# Tuning a Helical Minibinder Against a DUF2478 Protein

The target was a DUF2478 domain-containing protein from Rhodospirillales. Its site spanned two helices and neighboring loops, where a hydrophobic patch lay between acidic side chains and exposed backbone.

Target sequence: MSDQDTQAIRAAAVLYTPEMTERSVLAAFAEEQKTKGLKVGGLVQQDHLDDQGIKDGIDAIAVDTGEHIPLKRPTESDFINGVCSLDHSALTESTGALRRAINNKADLIIVEKFGEQEQKGAGLADEILSAMAEGIPILILVPASALEQWNRFSGGLADLLPYSPEAIGRWWDGIRAE

Starting binder, 76 residues: SRLRRELRRLLRLVEEGAIAEGYSPGFLSILKRQIERIERRQERGEIDEEQALREMIKVAEKQLEILERRIREAQQ

This is the structural model for those sequences.
Amino acid sequence: MSDQDTQAIRAAAVLYTPEMTERSVLAAFAEEQKTKGLKVGGLVQQDHLDDQGIKDGIDAIAVDTGEHIPLKRPTESDFINGVCSLDHSALTESTGALRRAINNKADLIIVEKFGEQEQKGAGLADEILSAMAEGIPILILVPASALEQWNRFSGGLADLLPYSPEAIGRWWDGIRAE
Amino acid sequence: SRLRRELRRLLRLVEEGAIAEGYSPGFLSILKRQIERIERRQERGEIDEEQALREMIKVAEKQLEILERRIREAQQ
Repeated sequence: MSDQDTQAIRAAAVLYTPEMTERSVLAAFAEEQKTKGLKVGGLVQQDHLDDQGIKDGIDAIAVDTGEHIPLKRPTESDFINGVCSLDHSALTESTGALRRAINNKADLIIVEKFGEQEQKGAGLADEILSAMAEGIPILILVPASALEQWNRFSGGLADLLPYSPEAIGRWWDGIRAE
Repeated sequence: SRLRRELRRLLRLVEEGAIAEGYSPGFLSILKRQIERIERRQERGEIDEEQALREMIKVAEKQLEILERRIREAQQ
């Protein structure tokens, strides 16, 4: 590998709208690459369902370990006490998953998602920018409604992709051919 | 040195251009992190000062090219 490869930014934002996310395209892509023997890290999201099969929350899932990180759950105490303890635990575990992927020089990092905290420069923002600056291939799920904030956040240094397995595959083939 | 002056010149051009065009938060944050990565390699002795400065100049030049291309595209 040449010094130019270590300076390249290899990032893409996958743009989505709410009706497109019933089945995670990025989670499927991550598993496909892991089956091929690649080191894939980062975070995907999955609905959490109660005993009756009704959505009552959201989990992040660490791509490298399969561990679930609760992001949202209904509790009566959240209204009175706020959500500080759950937010801190979820953030610590989520940043840990991203930092682990960066430190282990993953072949690919998945991030679901560039949400409200990241749009404010908080949450996972530092880890996403660090992965980009390291030149590690990274796919980030970005709401179409946040495209302007994403462009300011990424400095226009990431490719923009539709929510499509085919577009992701073409992007990835380009990265792998380097 | 000549390399240090060139690096300072390039970093100033990138910073001024990014701020003027409204791309400064993410663009500059990523550039800063790239520079810091090179500095850490120099501090660990993996590269000498001349090599570090040449790598930083390459990063700054690439970022300036990207910025200039984005400005042209926005004006069309």

All structures and binding effects described here were predicted by computation, and none was measured. Each mutant was made from, and compared with, the working design, meaning the best binder up to that point.

## 1. G22Q

Binder Gly22, in a loop, had no lasting contact with the target. With glutamine there, predicted binding was stronger, and the mutant became the working design. Gln22 only grazed target Arg152, but its neighbor Tyr23 gained packing against target Asn151 and Arg152 and a hydrogen bond to the former. The benefit probably came indirectly, through a repositioned loop.

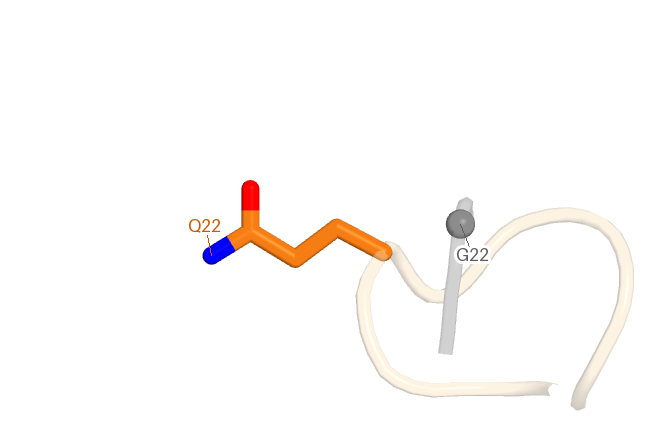
G22Q is shown with the old residue in gray and the new in orange; target residues, where drawn in close-ups, are blue. Only one of the repeated predictions is pictured each time, with dashes for its possible hydrogen bonds; the description keeps to bonds found in a majority of the models.

## 2. Y23D and I30L

Binder Tyr23 lay against target Asn151, Arg152, Gly155 and Gly156, while Ile30, on helix 2, occupied the patch formed by target Leu129, Met132, Ala133, Ser154 and Leu157. The mutant was predicted to bind far worse and was discarded. No reliable binding arrangement emerged, so contacts could not apportion the blame.

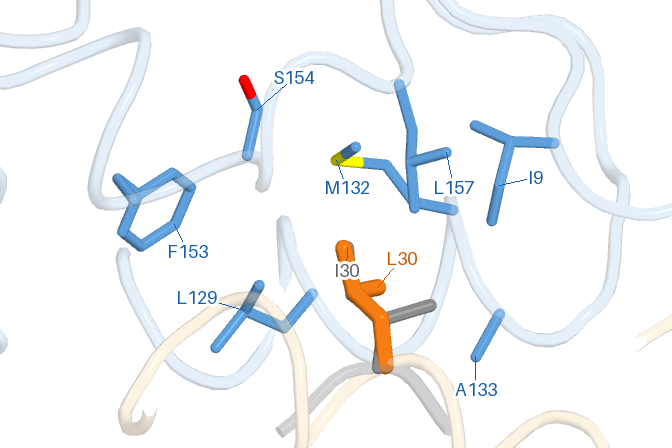
I30L is shown among target Leu129, Met132, Ala133 and Leu157.

## 3. Y23D

This substitution removed the same tyrosine ring, with its hydrogen bond to target Asn151, but left binder Ile30 intact. Predicted binding was weaker, and tyrosine stayed. Asp23 made no persistent contact, suggesting that nothing compensated for the lost ring. The milder loss implied that I30L had added to the damage in mutant 2.

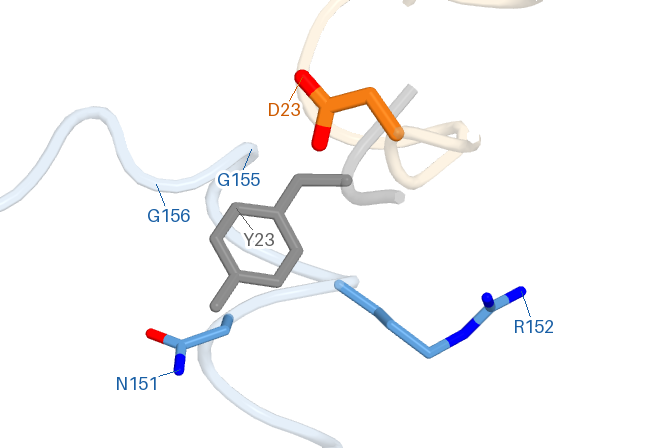
Y23D is shown beside target Asn151, Arg152, Gly155 and Gly156.

## 4. R33Y and E55F

Binder Arg33, on helix 2, formed a salt bridge with target Asp126, hydrogen-bonded to Ser130 and touched Leu129. Binder Glu55, on helix 3, brushed target Asp3. The pair was expected to hurt binding greatly and was dropped. Tyr33 replaced the salt bridge with a hydrogen bond, Phe55 met target Met1, Asp3 and Thr6, and binder Tyr23 lost its bond to target Asn151. The new packing apparently could not repay the polar losses.

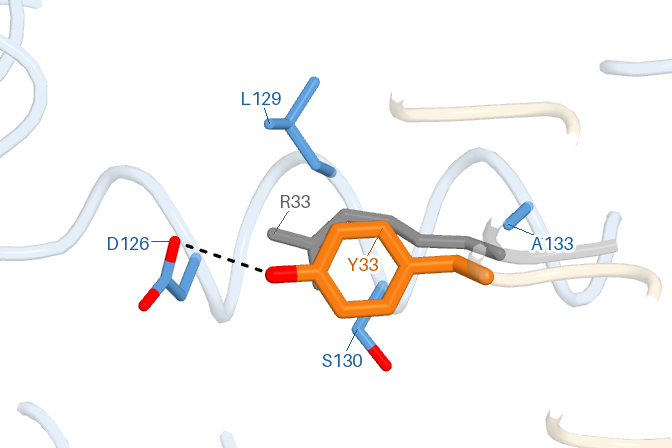
R33Y is shown with target Asp126, Leu129, Ser130 and Ala133.

## 5. Q22P, Y23N, E39D and R70K

Binder Gln22 and Tyr23 sat by target Arg152, binder Glu39 had no regular partner, and Arg70, on helix 3, hydrogen-bonded to the backbone of target Gly155 and Gly156. Predicted binding was essentially unchanged, so the working design stood. Pro22 made a backbone hydrogen bond to target Arg152 and Asn23 preserved much of the tyrosine's packing, whereas Lys70 scarcely reached the glycines. Gains and losses may have canceled.

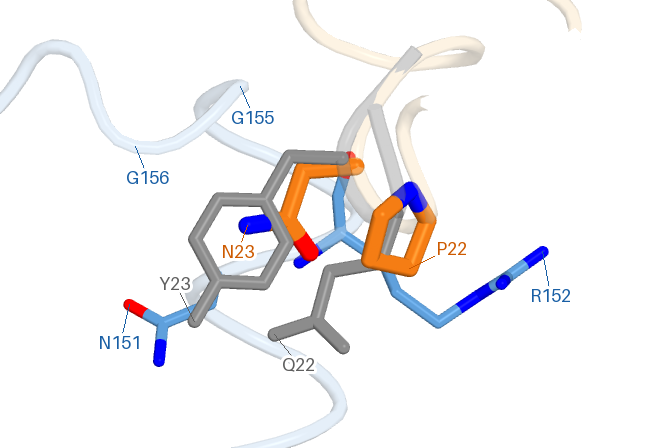
Y23N and Q22P are shown near target Asn151, Arg152 and Gly155.

## 6. Y23D, S29T, Q34R and R70N

Binder Tyr23 and Arg70 both engaged the target's glycine loop. On helix 2, Ser29 skimmed target Leu129 and Gln34 rested on target Ala133. The mutant was predicted to bind more weakly and was set aside. Asp23 formed a salt bridge with target Arg152, and Arg34 bonded to the backbone of target Gln7. However, binder Gly26 lost its backbone bond to target Arg152, and Ile30 and Arg33 lost some packing, perhaps because helix 2 sat less snugly.

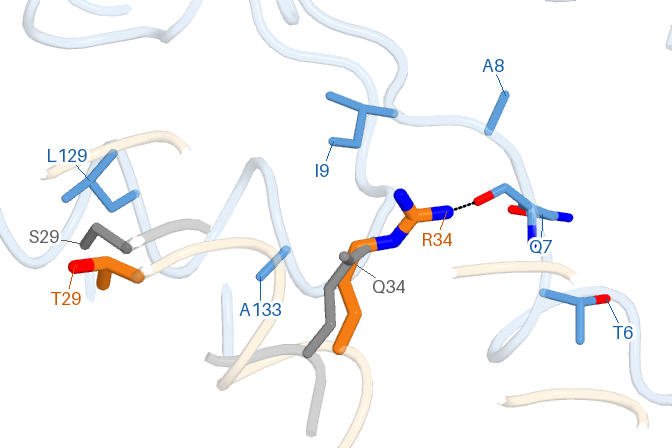
Q34R and S29T are shown with target Gln7, Ile9, Leu129 and Ala133.

## 7. Q63W

Binder Gln63, on helix 3, lightly touched target Ile9 and Leu157. Tryptophan made predicted binding far weaker and was not adopted. Its ring lay against target Ala8 and Leu157, but the binder shifted and its Tyr23 lost hold of target Asn151 and Gly155. The added bulk seemed to unsettle distant contacts in this background.

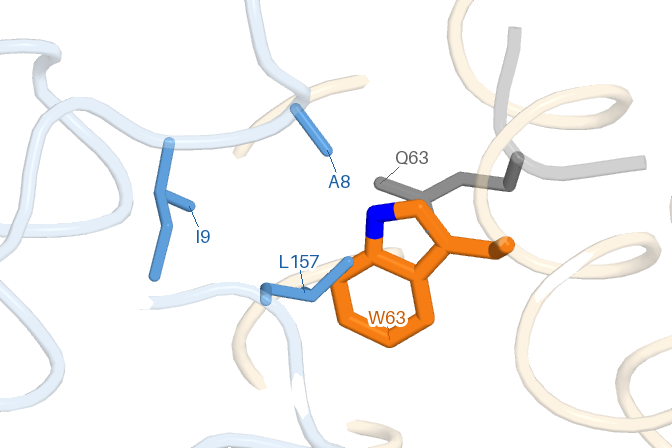
Q63W is shown beside target Ala8, Ile9 and Leu157.

## 8. Q34R and Q63W

Here Q63W accompanied replacement of binder Gln34, which rested on target Ala133. The mutant was predicted to bind better, and both substitutions entered the working design. Arg34 kept that contact and hydrogen-bonded to the backbone of target Ala8, while Trp63 again met target Ala8 and Leu157. Only Arg34 distinguished this mutant from the previous one, so its long, hydrogen-donating side chain probably secured an arrangement that accommodated the ring.

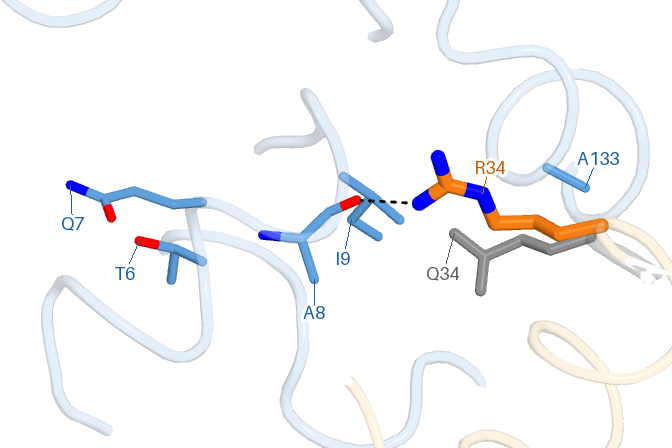
Q34R is shown with target Gln7, Ala8, Ile9 and Ala133.

## 9. Q22R, G26N, F27M and I30F

Binder Gln22 grazed target Arg152, to which Gly26 was bonded backbone to backbone; binder Phe27 and Ile30 covered the patch around target Leu157. Predicted binding was much weaker, and the substitutions were abandoned. No dependable complex was modeled. Larger side chains at positions 26 and 30 may have crowded the interface, though neither was tested alone.

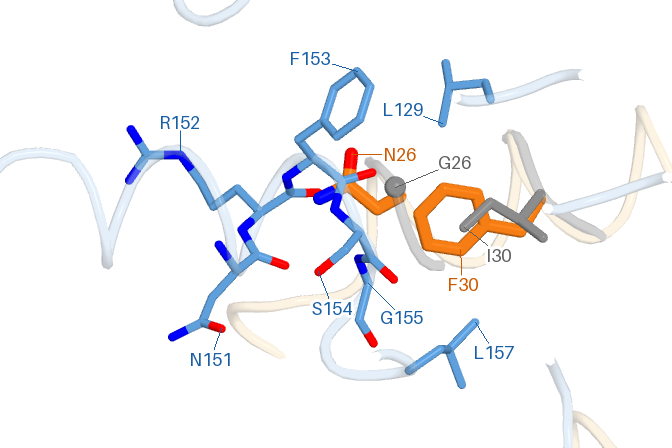
I30F and G26N are overlaid on the earlier pose, near target Leu129, Arg152 and Leu157.

## 10. I30N and R70Y

Binder Ile30 contacted target Ile9, Leu129, Ser154 and Leu157, while binder Arg70 bonded to the glycine loop and paired with target Asp5. The mutant was predicted to bind far more weakly and was rejected. The binder sat differently, with Asn30 bonding to the backbone of target Met132 and Ala133 and Tyr70 disengaged. Losing a hydrophobic anchor and a polar one together probably released the original arrangement.

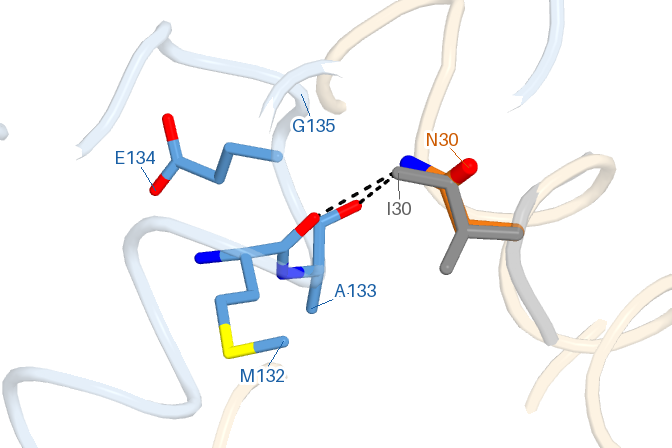
I30N is shown near target Met132, Ala133 and Glu134, with the old binder overlaid on the new pose.

## 11. Q22P, Y23D, E55R and K58R

Binder Gln22 brushed target Arg152, and Tyr23 touched target Met1, Asn151, Arg152 and Gly155. Glu55 and Lys58, on helix 3, now lacked stable partners. The mutant was predicted to bind more tightly and became the working design. Arg55 formed a salt bridge with target Asp5, Arg58 lay against target Thr6, Pro22 made its backbone bond to target Arg152, and Asp23 touched target Asn151 and Gly155.

The charge reversal plausibly suited the target's acidic N-terminal tail, and proline may have made the tyrosine dispensable, as mutant 5 also suggested. No single substitution could be credited.

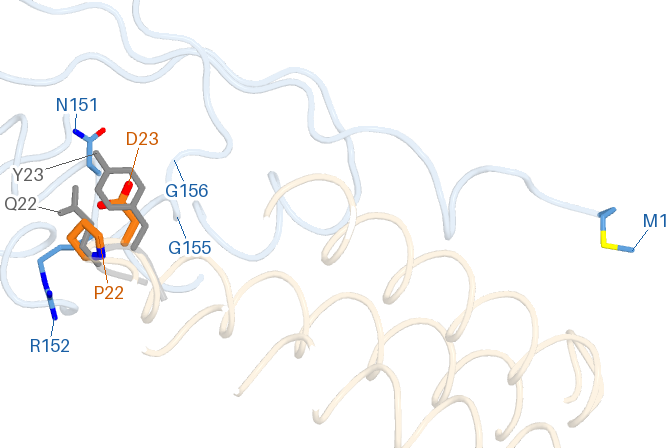
Y23D and Q22P are shown with target Met1, Asn151, Arg152 and Gly155.

## 12. I38V

Binder Ile38, on helix 2, leaned on target Asp5. Valine left predicted binding about the same, and isoleucine was retained. The shorter side chain hardly reached the aspartate, but binder Arg34 and Val59 picked up contacts with it, possibly offsetting the loss.

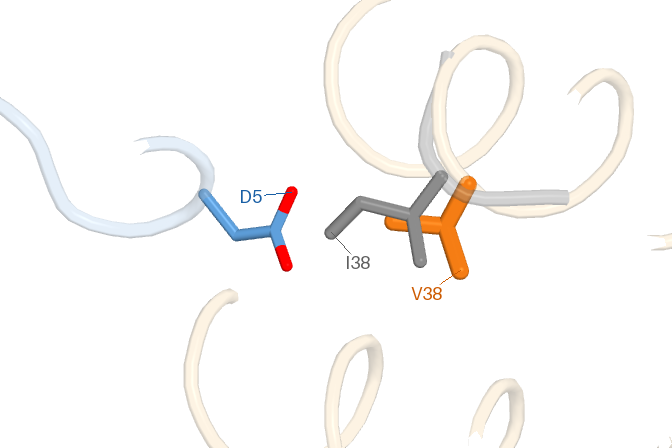
I38V is shown beside target Asp5.

## 13. R34W and R37Y

Binder Arg34 hydrogen-bonded to the backbone of target Gln7 and Ala133; Arg37, a helical turn away, formed salt bridges with target Asp5 and Glu134. The substitutions were expected to hurt binding severely and were not kept. The binder could not be placed with confidence, probably because neutral rings could not reproduce the arginines' charge and hydrogen bonding.

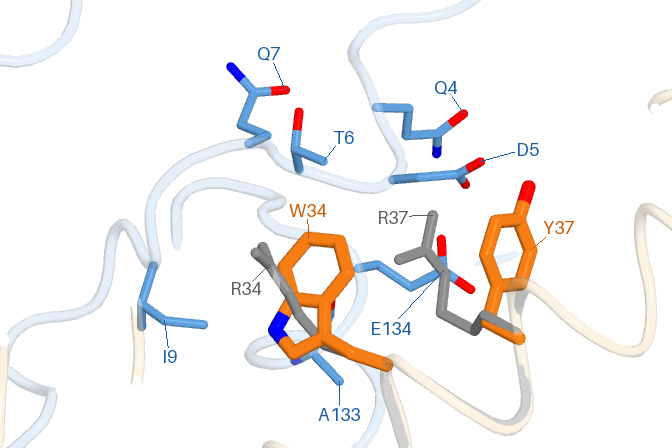
R34W and R37Y are overlaid on the earlier pose, near target Asp5, Gln7, Ala133 and Glu134.

## 14. F27V, R37Y, Q51Y and I66P

Binder Phe27 covered target Gly155 and Leu157, and Arg37 bridged target Asp5 and Glu134. On helix 3, Gln51 had no lasting contact and Ile66 just reached target Leu157. Predicted binding was far worse, leaving the working design in place. There was no trustworthy complex to inspect, but lost packing, lost charge and a helix-breaking proline were all plausible causes.

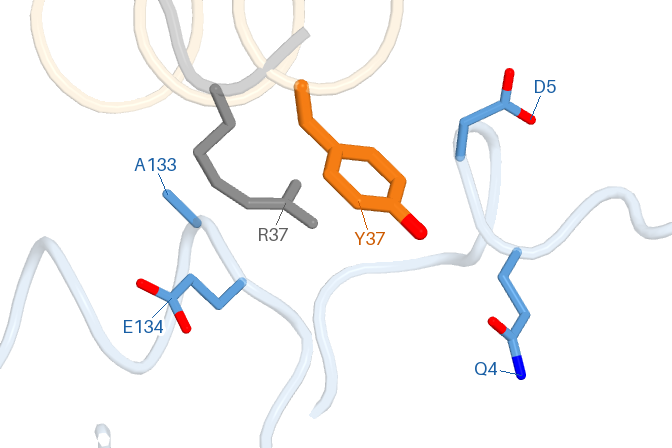
R37Y is shown with target Gln4, Asp5, Ala133 and Glu134.

## 15. R34F and R55Q

Binder Arg34 held the backbone of target Gln7 and Ala133, and binder Arg55 paired with target Asp5. The mutant was predicted to bind worse, so both arginines stayed. Phe34 nestled against target Ile9 and Ala133 without hydrogen bonding, Gln55 touched target Asp3, and binder Ile38 and Arg41 stopped packing against target Asp5. The hold on the tail had apparently loosened.

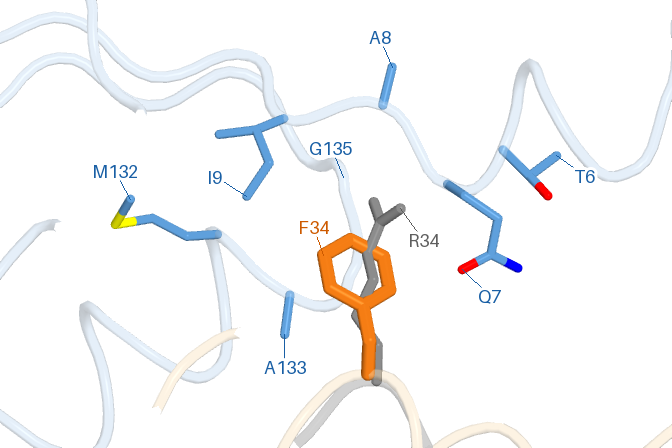
R34F is shown among target Gln7, Ile9, Met132 and Ala133.

## 16. R33L and R70K

Binder Arg33 engaged target Asp126, Leu129 and Ser130, while binder Arg70 bonded to target Gly155 and Gly156. Predicted binding was comparable, and neither substitution was carried forward. Leu33 lay against target Leu129 and Ala133, and Lys70 retained the bond to target Gly155. Aliphatic packing may have stood in for the salt bridge, whose loss alone therefore seemed unlikely to explain mutant 4.

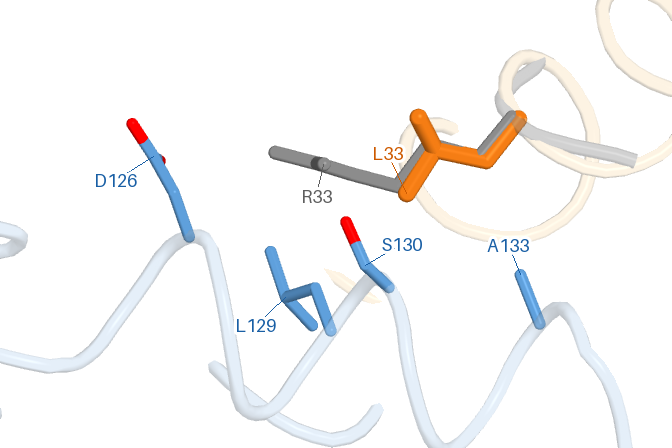
R33L is shown with target Asp126, Leu129, Ser130 and Ala133.

## What the target wanted from a binder

Mutant 11 was the best design overall, with a confidently modeled interface and far stronger predicted binding than the start. It carried G22P, Y23D, Q34R, E55R, K58R and Q63W.

Final sequence: SRLRRELRRLLRLVEEGAIAEPDSPGFLSILKRRIERIERRQERGEIDEEQALRRMIRVAEKWLEILERRIREAQQ

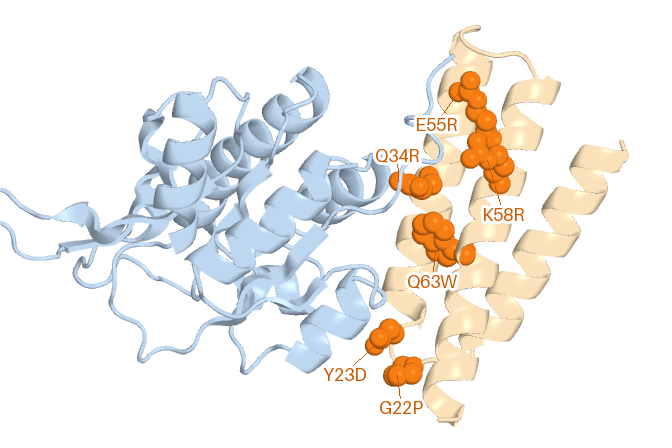
The final complex is shown with the target pale blue, the binder pale orange and side chains that differ from the start as orange spheres.

The predictions favored a hydrophobic center of binder Phe27 and Ile30 over the patch around target Leu157, with little Gly26 allowing a backbone bond to target Arg152. Binder Trp63 joined this center, but was favored only alongside Arg34. Around it, they favored arginines: at binder positions 34 and 70 to bond with exposed backbone, and at 37, 41 and 55 to meet target Asp5, with Arg37 also reaching target Glu134.

The binder's loop did best with either Tyr23 or, in combined mutants, Pro22 beside a small polar residue. Val38 was tolerated, as was Leu33 with Lys70. The predictions argued against Y23D or Q63W alone, and against every combination that replaced Phe27 or Ile30 or put an aromatic ring at position 33, 34 or 37, although those changes were never tested singly.